The target is an N-acetyltransferase domain-containing protein.

Target sequence: MEFYIRPIEIGDGKGINELRRMPGVFENILGIPSEQLKRNEDFIANLDANQHQFVAVARSQDGQEVIIGHAGLTVYPNQRMRHSGGIGIMIHKDYQNQGVGNALLGRLVDVADNWLMLVRIELTVFADNARAIHLYERFGFEKEGVKRLAAIRNGKYEDEYLMARINRSNYNPQS

Starting minibinder: MEIEEIVKRLKEKFENVTIARDGDAIQVVVQDLKDPDEYYTIRLRPGKPATLYNDKYPEERGGKTLLFKELKKALKELGLI

Predicted complex (target, then binder):
Amino acid sequence: MEFYIRPIEIGDGKGINELRRMPGVFENILGIPSEQLKRNEDFIANLDANQHQFVAVARSQDGQEVIIGHAGLTVYPNQRMRHSGGIGIMIHKDYQNQGVGNALLGRLVDVADNWLMLVRIELTVFADNARAIHLYERFGFEKEGVKRLAAIRNGKYEDEYLMARINRSNYNPQS
Amino acid sequence: MEIEEIVKRLKEKFENVTIARDGDAIQVVVQDLKDPDEYYTIRLRPGKPATLYNDKYPEERGGKTLLFKELKKALKELGLI
């Protein structure tokens, strides 16, 4: 299977809406099956300079392009937090465990480290999502704490881990 | 050129190969190893060191940043090309 990564485009709203509502995807992000297409279209239309959004695109069996992953980095707009940002990644159910997450995260880390020179990037992940946690650990993320009862999932309250990646070569303690 | 040769040899040796393209970067995932839970992720960029990662044995067989010449040697030693 082959796929490519590109920046998000104005026409991606439908593909992202379908991805976010997909069984096997929405349960592991804070998605809702009723998520409206207009919400996704408005998100894309209103991106600002703090938003760095990428999609992974593959060709389906019928020859159509399908969005199989979405990843974003948001640099925090508060001046005292401008050295840091938050990330999120989601992968199409039928394309999981094929390196889509690794490719998207690699792109976000490159932007964070080398083009924005961020010191800190962070995320939350459900505590039982071992595969996602292993992916993040591969890129140098470390658990910083447990957010107890952080989100509702399938009739239960679930814990999340707060994980962060610190780039010490971008940290420059001045006298 | 050398990047495309590595990709070609991996595709010739393995049937379950996933290829990602991201600008000038190419990522290759090889998944049809003897152990179905083991796979390699290889990331290649022109003029930059490569990364080689084994999902099951990250410290023993992966997690390396390698010069391109070293990558070809490592792939041969691992039996991937």
């Amino acid at each position: 299977m082959e796929f490519y990564i590109r920046p998000i485009e104005i026409g991606d709203g439908k593909g992202i809406n379908e991805l976010r509502r997909m069984p096997g995807v929405f349960e592991n992000i804070l998605g809702i099956p009723s998520e409206q297409l207009k919400r996704n279209e408005d998100f894309i239309a209103n991106l600002d300079a703090n938003q760095h959004q990428f999609v992974a695109v593959a060709r389906s069996q019928d020859g159509q392009e399908v969005i199989i992953g979405h990843a974003g980095l948001t640099v925090y707009p508060n001046q005292r937090m401008r050295h840091s940002g938050g990330i999120g990644i989601m992968i199409h159910k039928d394309y999981q465990n094929q390196g889509v997450g690794n490719a998207l995260l690699g792109r976000l880390v490159d932007v964070a480290d080398n083009w924005l020179m961020l010191v800190r990037i962070e995320l939350t992940v459900f505590a039982d999502n071992a595969r996602a946690i292993h992916l993040y650990e591969r890129f140098g993320f470390e658990k910083e704490g447990v957010k107890r009862l952080a989100a509702i999932r399938n009739g239960k309250y679930e814990d999340e881990y707060l994980m962060a990646r610190i780039n010490r070569s971008n940290y420059n303690p001045q006298s | 050129m050398e990047i495309e040769e590595i990709v070609k040899r991996l595709k010739e040796k393995f049937e379950n190969v996933t290829i990602a393209r991201d600008g000038d970067a190419i990522q290759v995932v090889v998944q049809d190893l003897k152990d179905p839970d083991e796979y390699y992720t290889i990331r290649l960029r022109p003029g930059k060191p490569a990364t080689l990662y084994n999902d099951k044995y990250p410290e023993e067989r992966g997690g390396k940043t390698l010069l391109f010449k070293e990558l070809k040697k490592a792939l041969k030693e691992l039996g991937l090309i």

Every structure and change in binding described here is computed, not measured.

## Mutant 1

Q: Binder Asp55, in a loop, forms a salt bridge with target Arg138. Does aspartate 55 to leucine cost us any binding?

A: No, it gains predicted binding and becomes the running best. Leu55 has no steady target contact, but binder Glu38 and Asn54 now engage Arg138, so the benefit may be indirect.

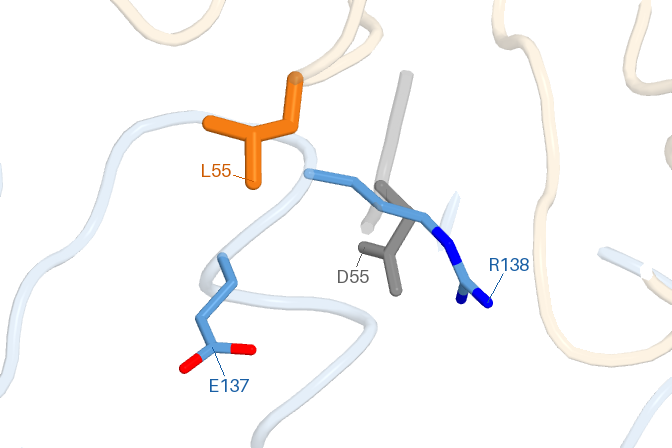
Aspartate 55 to leucine near target Glu137 and Arg138, with the old side chain gray and overlaid on the new pose, the new one orange and target residues blue. The close-ups each come from a single predicted structure, whose polar contacts are dashed; the description keeps to bonds found in a majority of the models.

## Mutant 2

Q: Binder Ile19 makes backbone hydrogen bonds with target Met1 and Phe3. Before we order isoleucine 19 to proline, does it hurt binding?

A: Yes, predicted binding suffers badly, and no reliable complex emerges. Proline lacks an amide hydrogen, so it probably breaks the pairing between the two strands.

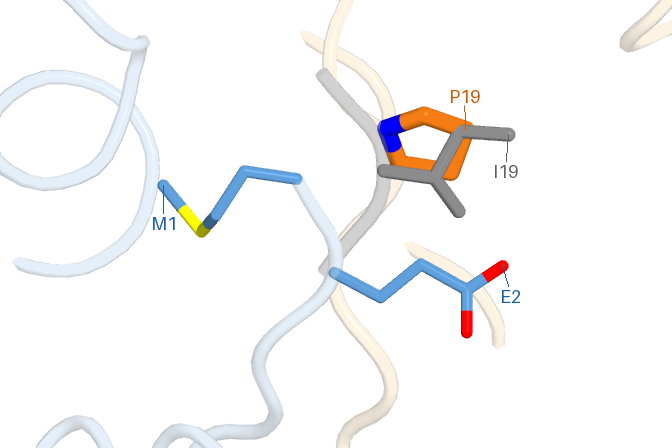
Isoleucine 19 to proline near target Met1 and Glu2.

## Mutant 3

Q: Beside Ile19, binder Thr18 touches target Met1, Phe3 and Gln98. Do threonine 18 to leucine, isoleucine 19 to methionine and leucine 55 to histidine together weaken binding?

A: Yes, greatly, in the prediction, and the binder cannot be placed with confidence. The paired strand may be disturbed, but no single mutation can be blamed.

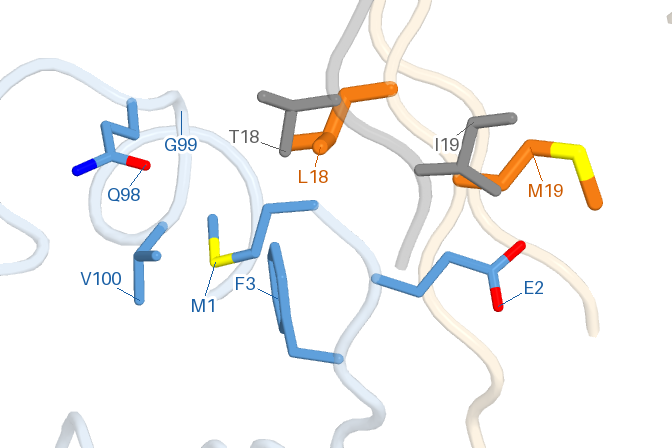
Threonine 18 to leucine and isoleucine 19 to methionine near target Met1, Phe3 and Gln98.

## Mutant 4

Q: Binder Leu55 has no steady partner on the target. True or false: leucine 55 to lysine makes a weaker binder.

A: False, it is predicted stronger and becomes the running best. Lys55 lies against target Arg138, and binder Asp37 meets target His134. Packing may matter more here than charge.

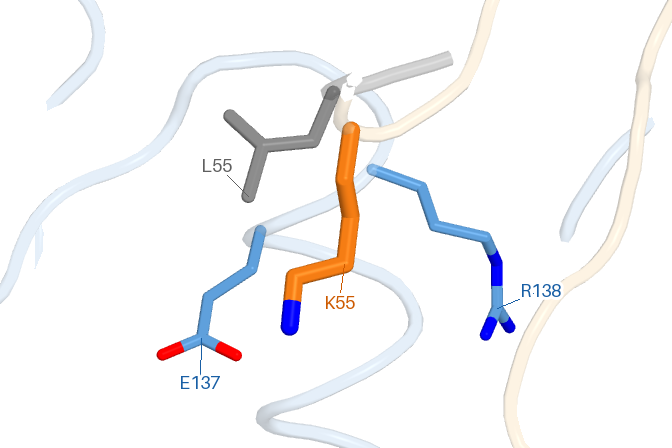
Leucine 55 to lysine near target Glu137 and Arg138.

## Mutant 5

Q: Binder Lys55 rests on target Arg138, which binder Asn54 grazes, while binder Pro58 brushes target Gly140. Imagine asparagine 54 to glutamate, lysine 55 to aspartate and proline 58 to serine. How would affinity compare?

A: Predicted affinity is lower. Glu54 forms a salt bridge with Arg138, but Asp55 only skims the target and Ser58 has no lasting contact. Lost packing may outweigh the bridge.

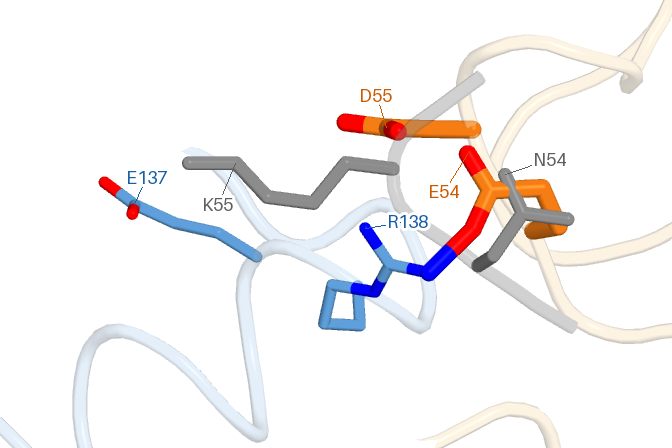
Lysine 55 to aspartate and asparagine 54 to glutamate near target Glu137 and Arg138.

## Mutant 6

Q: Binder Lys55 still rests on target Arg138. Is lysine 55 to proline predicted to give the better binder?

A: No, it is predicted worse. Pro55 also touches Arg138, but binder Asp37 leaves target His134, perhaps because proline constrains the loop.

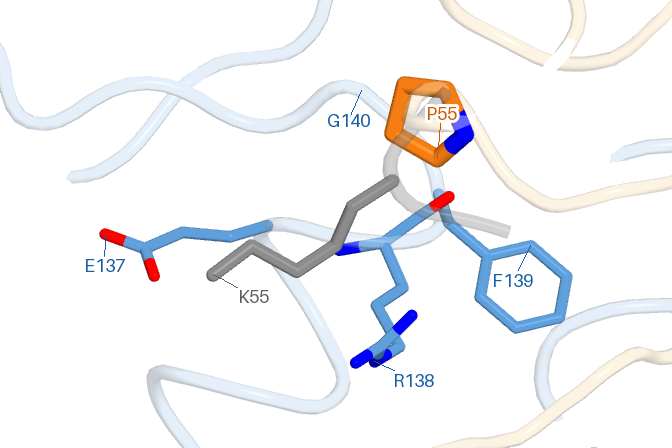
Lysine 55 to proline near target Glu137, Arg138 and Phe139.

## Mutant 7

Q: Ile26, in the binder's second strand, makes no steady target contact. Does isoleucine 26 to valine cost us anything?

A: Yes, predicted binding falls. Val26 makes no steady contact either, and the scattered changes elsewhere do not explain the result.

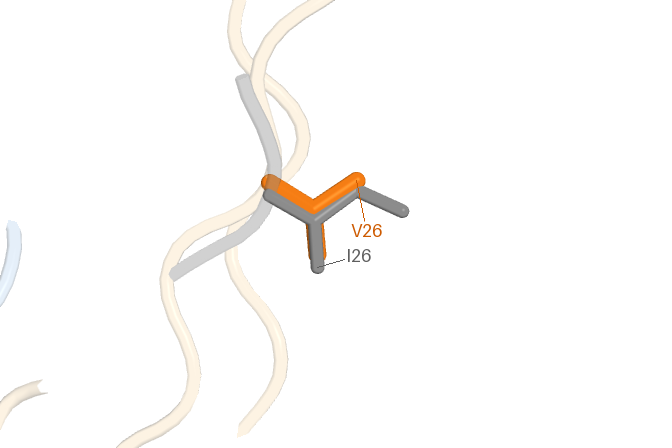
Isoleucine 26 to valine, with no target residue close enough to draw.

## Mutant 8

Q: Binder Asp22 touches target Ile5 and holds target Arg107 through a salt bridge and a backbone hydrogen bond. Before aspartate 22 to alanine goes on the order sheet, does it hurt?

A: Yes, predicted binding suffers heavily. Ala22 only grazes Ile5, and the binder shifts. The charge pair with Arg107 probably anchors this end of the strand.

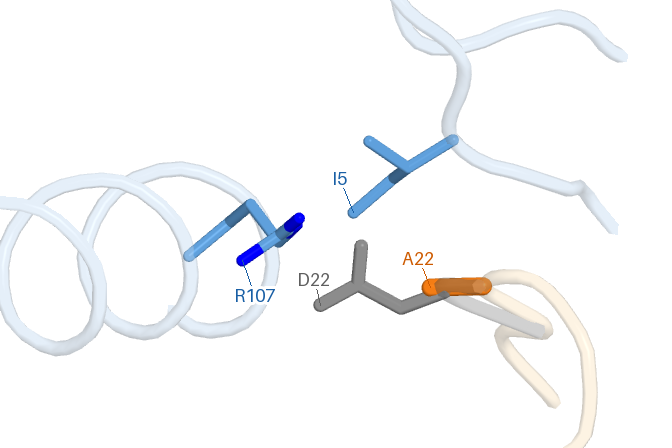
Aspartate 22 to alanine near target Ile5 and Arg107.

## Mutant 9

Q: Binder Arg21 pairs with target Phe3 and Ile5, binder Gln27 hydrogen-bonds to target Ala103, and binder Tyr53 covers target Val109 and Phe139. Do arginine 21 to tyrosine, glutamine 27 to serine and tyrosine 53 to proline weaken binding?

A: Yes, the predicted loss is large. Tyr21 keeps the backbone pairing, Ser27 touches Ala103 without the hydrogen bond, and Pro53 merely brushes target Arg138. Replacing an aromatic strand residue with proline is a plausible cause, though it is not isolated.

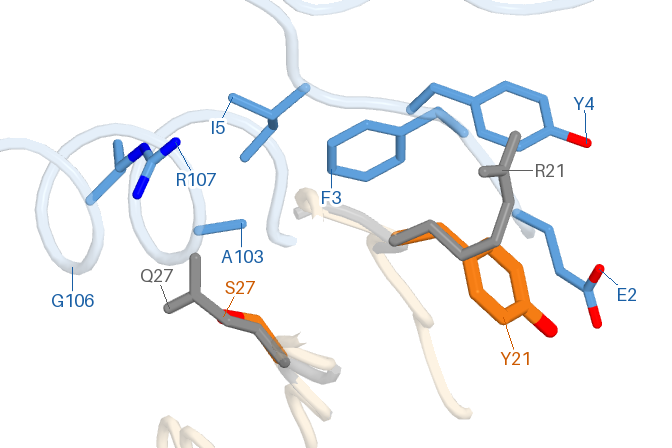
Arginine 21 to tyrosine and glutamine 27 to serine near target Glu2, Tyr4 and Ala103.

## Mutant 10

Q: Binder Thr18 touches target Phe3, Gln98 and Gly99, hydrogen-bonding to the Gln98 backbone. True or false: threonine 18 to tyrosine makes a weaker binder.

A: True, it is predicted weaker. Tyr18 still touches Gln98 and Gly99 but loses Phe3 and the hydrogen bond, while binder Val17 unpairs from target Met1. The ring seems too bulky here.

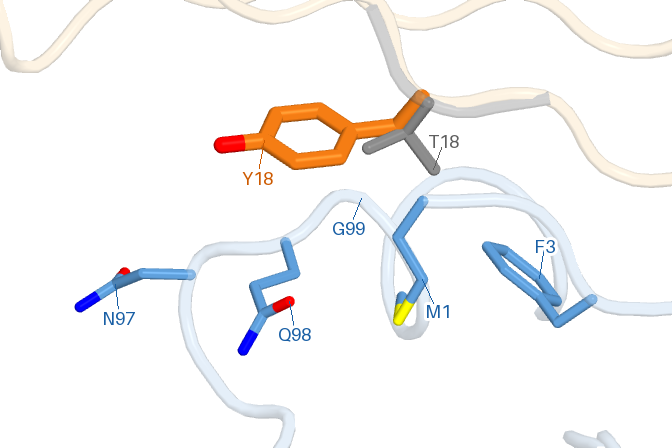
Threonine 18 to tyrosine near target Phe3, Gln98 and Gly99.

## Mutant 11

Q: In the binder, helical Lys11 has no steady target contact, Arg21 pairs with the target's strand, and Asp22 holds target Arg107. Imagine lysine 11 to asparagine, arginine 21 to methionine and aspartate 22 to tyrosine. How would affinity compare?

A: Predicted affinity is far lower, with no dependable placement of the binder. Losing Asp22 may contribute, as its alanine mutant suggests.

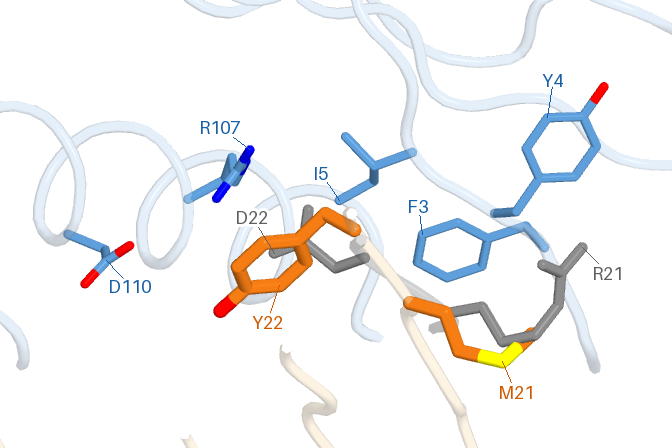
Aspartate 22 to tyrosine and arginine 21 to methionine near target Tyr4, Ile5 and Arg107.

## Mutant 12

Q: Val29, in the binder's second strand, sits against target Gly99 and Asn102. Is valine 29 to leucine predicted to bind better?

A: No, it is predicted worse. Leu29 keeps both contacts, but the binder shifts and its Gln27 leaves target Ala103. The longer side chain may push the sheet off the target's helix.

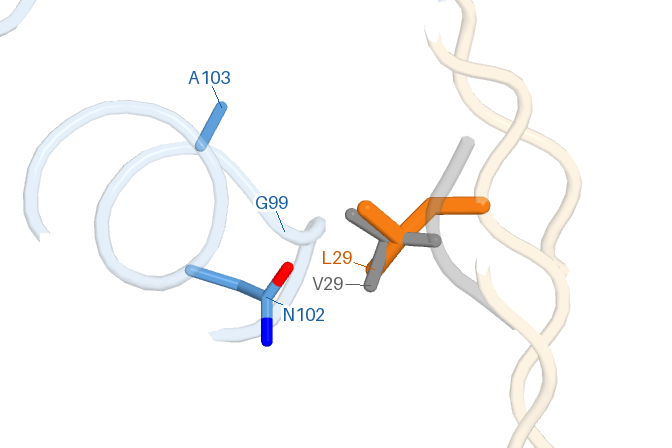
Valine 29 to leucine near target Gly99, Asn102 and Ala103.

## Mutant 13

Q: Binder Gln27 touches target Ala103 and Gly106, while binder Tyr39 and Lys55 lean on target Arg138. Do glutamine 27 to threonine, tyrosine 39 to alanine and lysine 55 to proline cost us binding?

A: No, predicted binding rises, and this becomes the running best. Thr27 keeps Ala103, Pro55 keeps Arg138, and Ala39 skims target Asn102. Binder Asp37 and Glu38 gain hydrogen bonds to target His134. Since Pro55 alone fares worse, the gain presumably involves the other mutations or the combination.

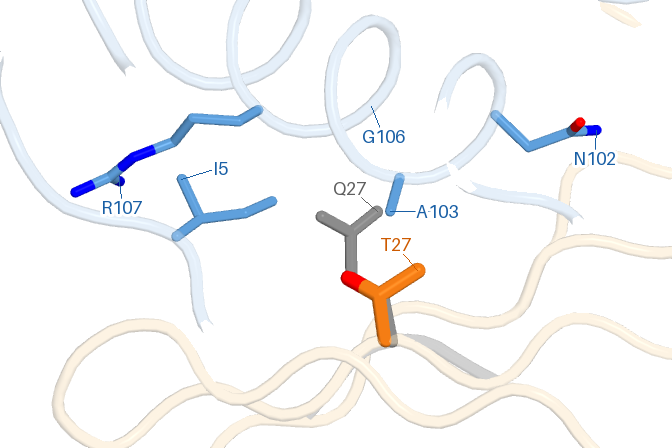
Glutamine 27 to threonine near target Asn102, Ala103 and Gly106.

## Mutant 14

Q: The binder's loop residues Asn54 and Lys64 and helical Phe68 all lack steady target contacts. Before we order asparagine 54 to methionine, lysine 64 to glutamate and phenylalanine 68 to glutamine, do they hurt?

A: No, they are predicted to help, and all join the running best. Met54 grazes target Arg138, while Glu64 and Gln68 find no steady partner. Binder Thr18, Ile19 and Gln31 gain packing, but the contacts do not explain how the mutations cause this.

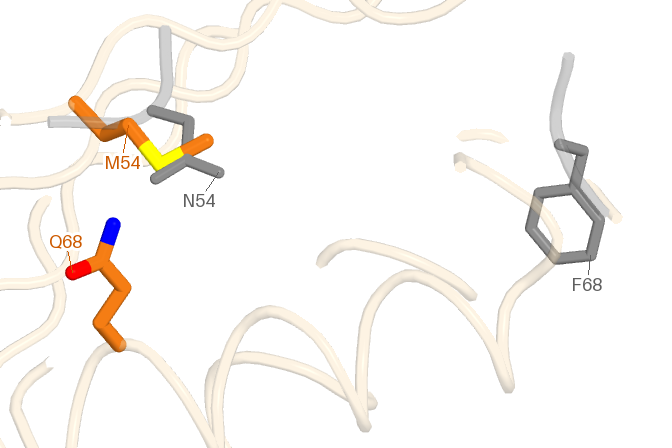
Asparagine 54 to methionine and phenylalanine 68 to glutamine, with no target residue close enough to draw.

## Mutant 15

Q: Binder Ala20, in the paired strand, rests on target Phe3. Does alanine 20 to leucine weaken binding?

A: Yes, predicted binding drops sharply. Leu20 reaches target Phe3, Ile5 and Ala103, but binder Val17 and Ile19 lose their backbone hydrogen bonds to target Met1. The added bulk probably pries the strands apart at that end.

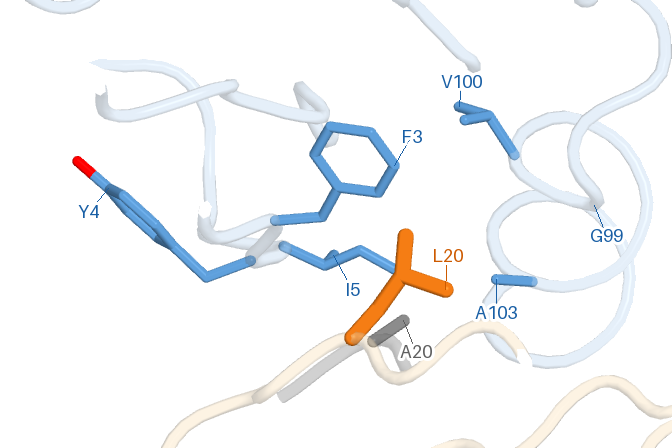
Alanine 20 to leucine near target Phe3, Ile5 and Ala103.

## What the target wants

The overall best is mutant 14, predicted to bind far better than the start, with a confidently modelled interface. It carries Thr27, Ala39, Met54, Pro55, Glu64 and Gln68.

Final sequence: MEIEEIVKRLKEKFENVTIARDGDAITVVVQDLKDPDEAYTIRLRPGKPATLYMPKYPEERGGETLLQKELKKALKELGLI

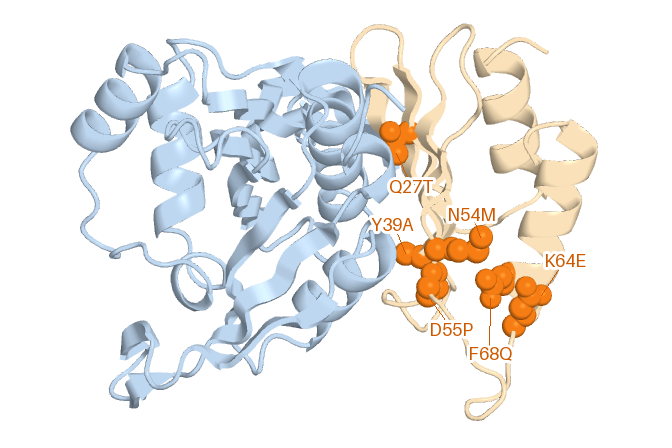
The final complex, with the target pale blue, the binder pale orange and side chains that differ from the start as orange spheres.

The predictions favor a binder strand whose Val17, Ile19 and Arg21 pair backbones with target Met1, Phe3 and Ile5. Along it, they prefer a compact hydrogen-bonding threonine at 18, a small alanine at 20 and an aspartate at 22 facing target Arg107.

Against the target's helices, the best model places compact binder Thr27 and Val29 by target Ala103 and Asn102, and aromatic binder Tyr53 on target Val109 and Phe139. Binder Arg43 and Arg45 pair with target Asp110, and binder Asp37 with target Arg131, though no mutant tests these charges.

The predictions disfavor proline in the paired strand, extra bulk at binder positions 18, 20 and 29, trimming binder Ile26, and losing binder Asp22. Near target Arg138, they appear to favor the fit of the whole loop over simply supplying an opposite charge.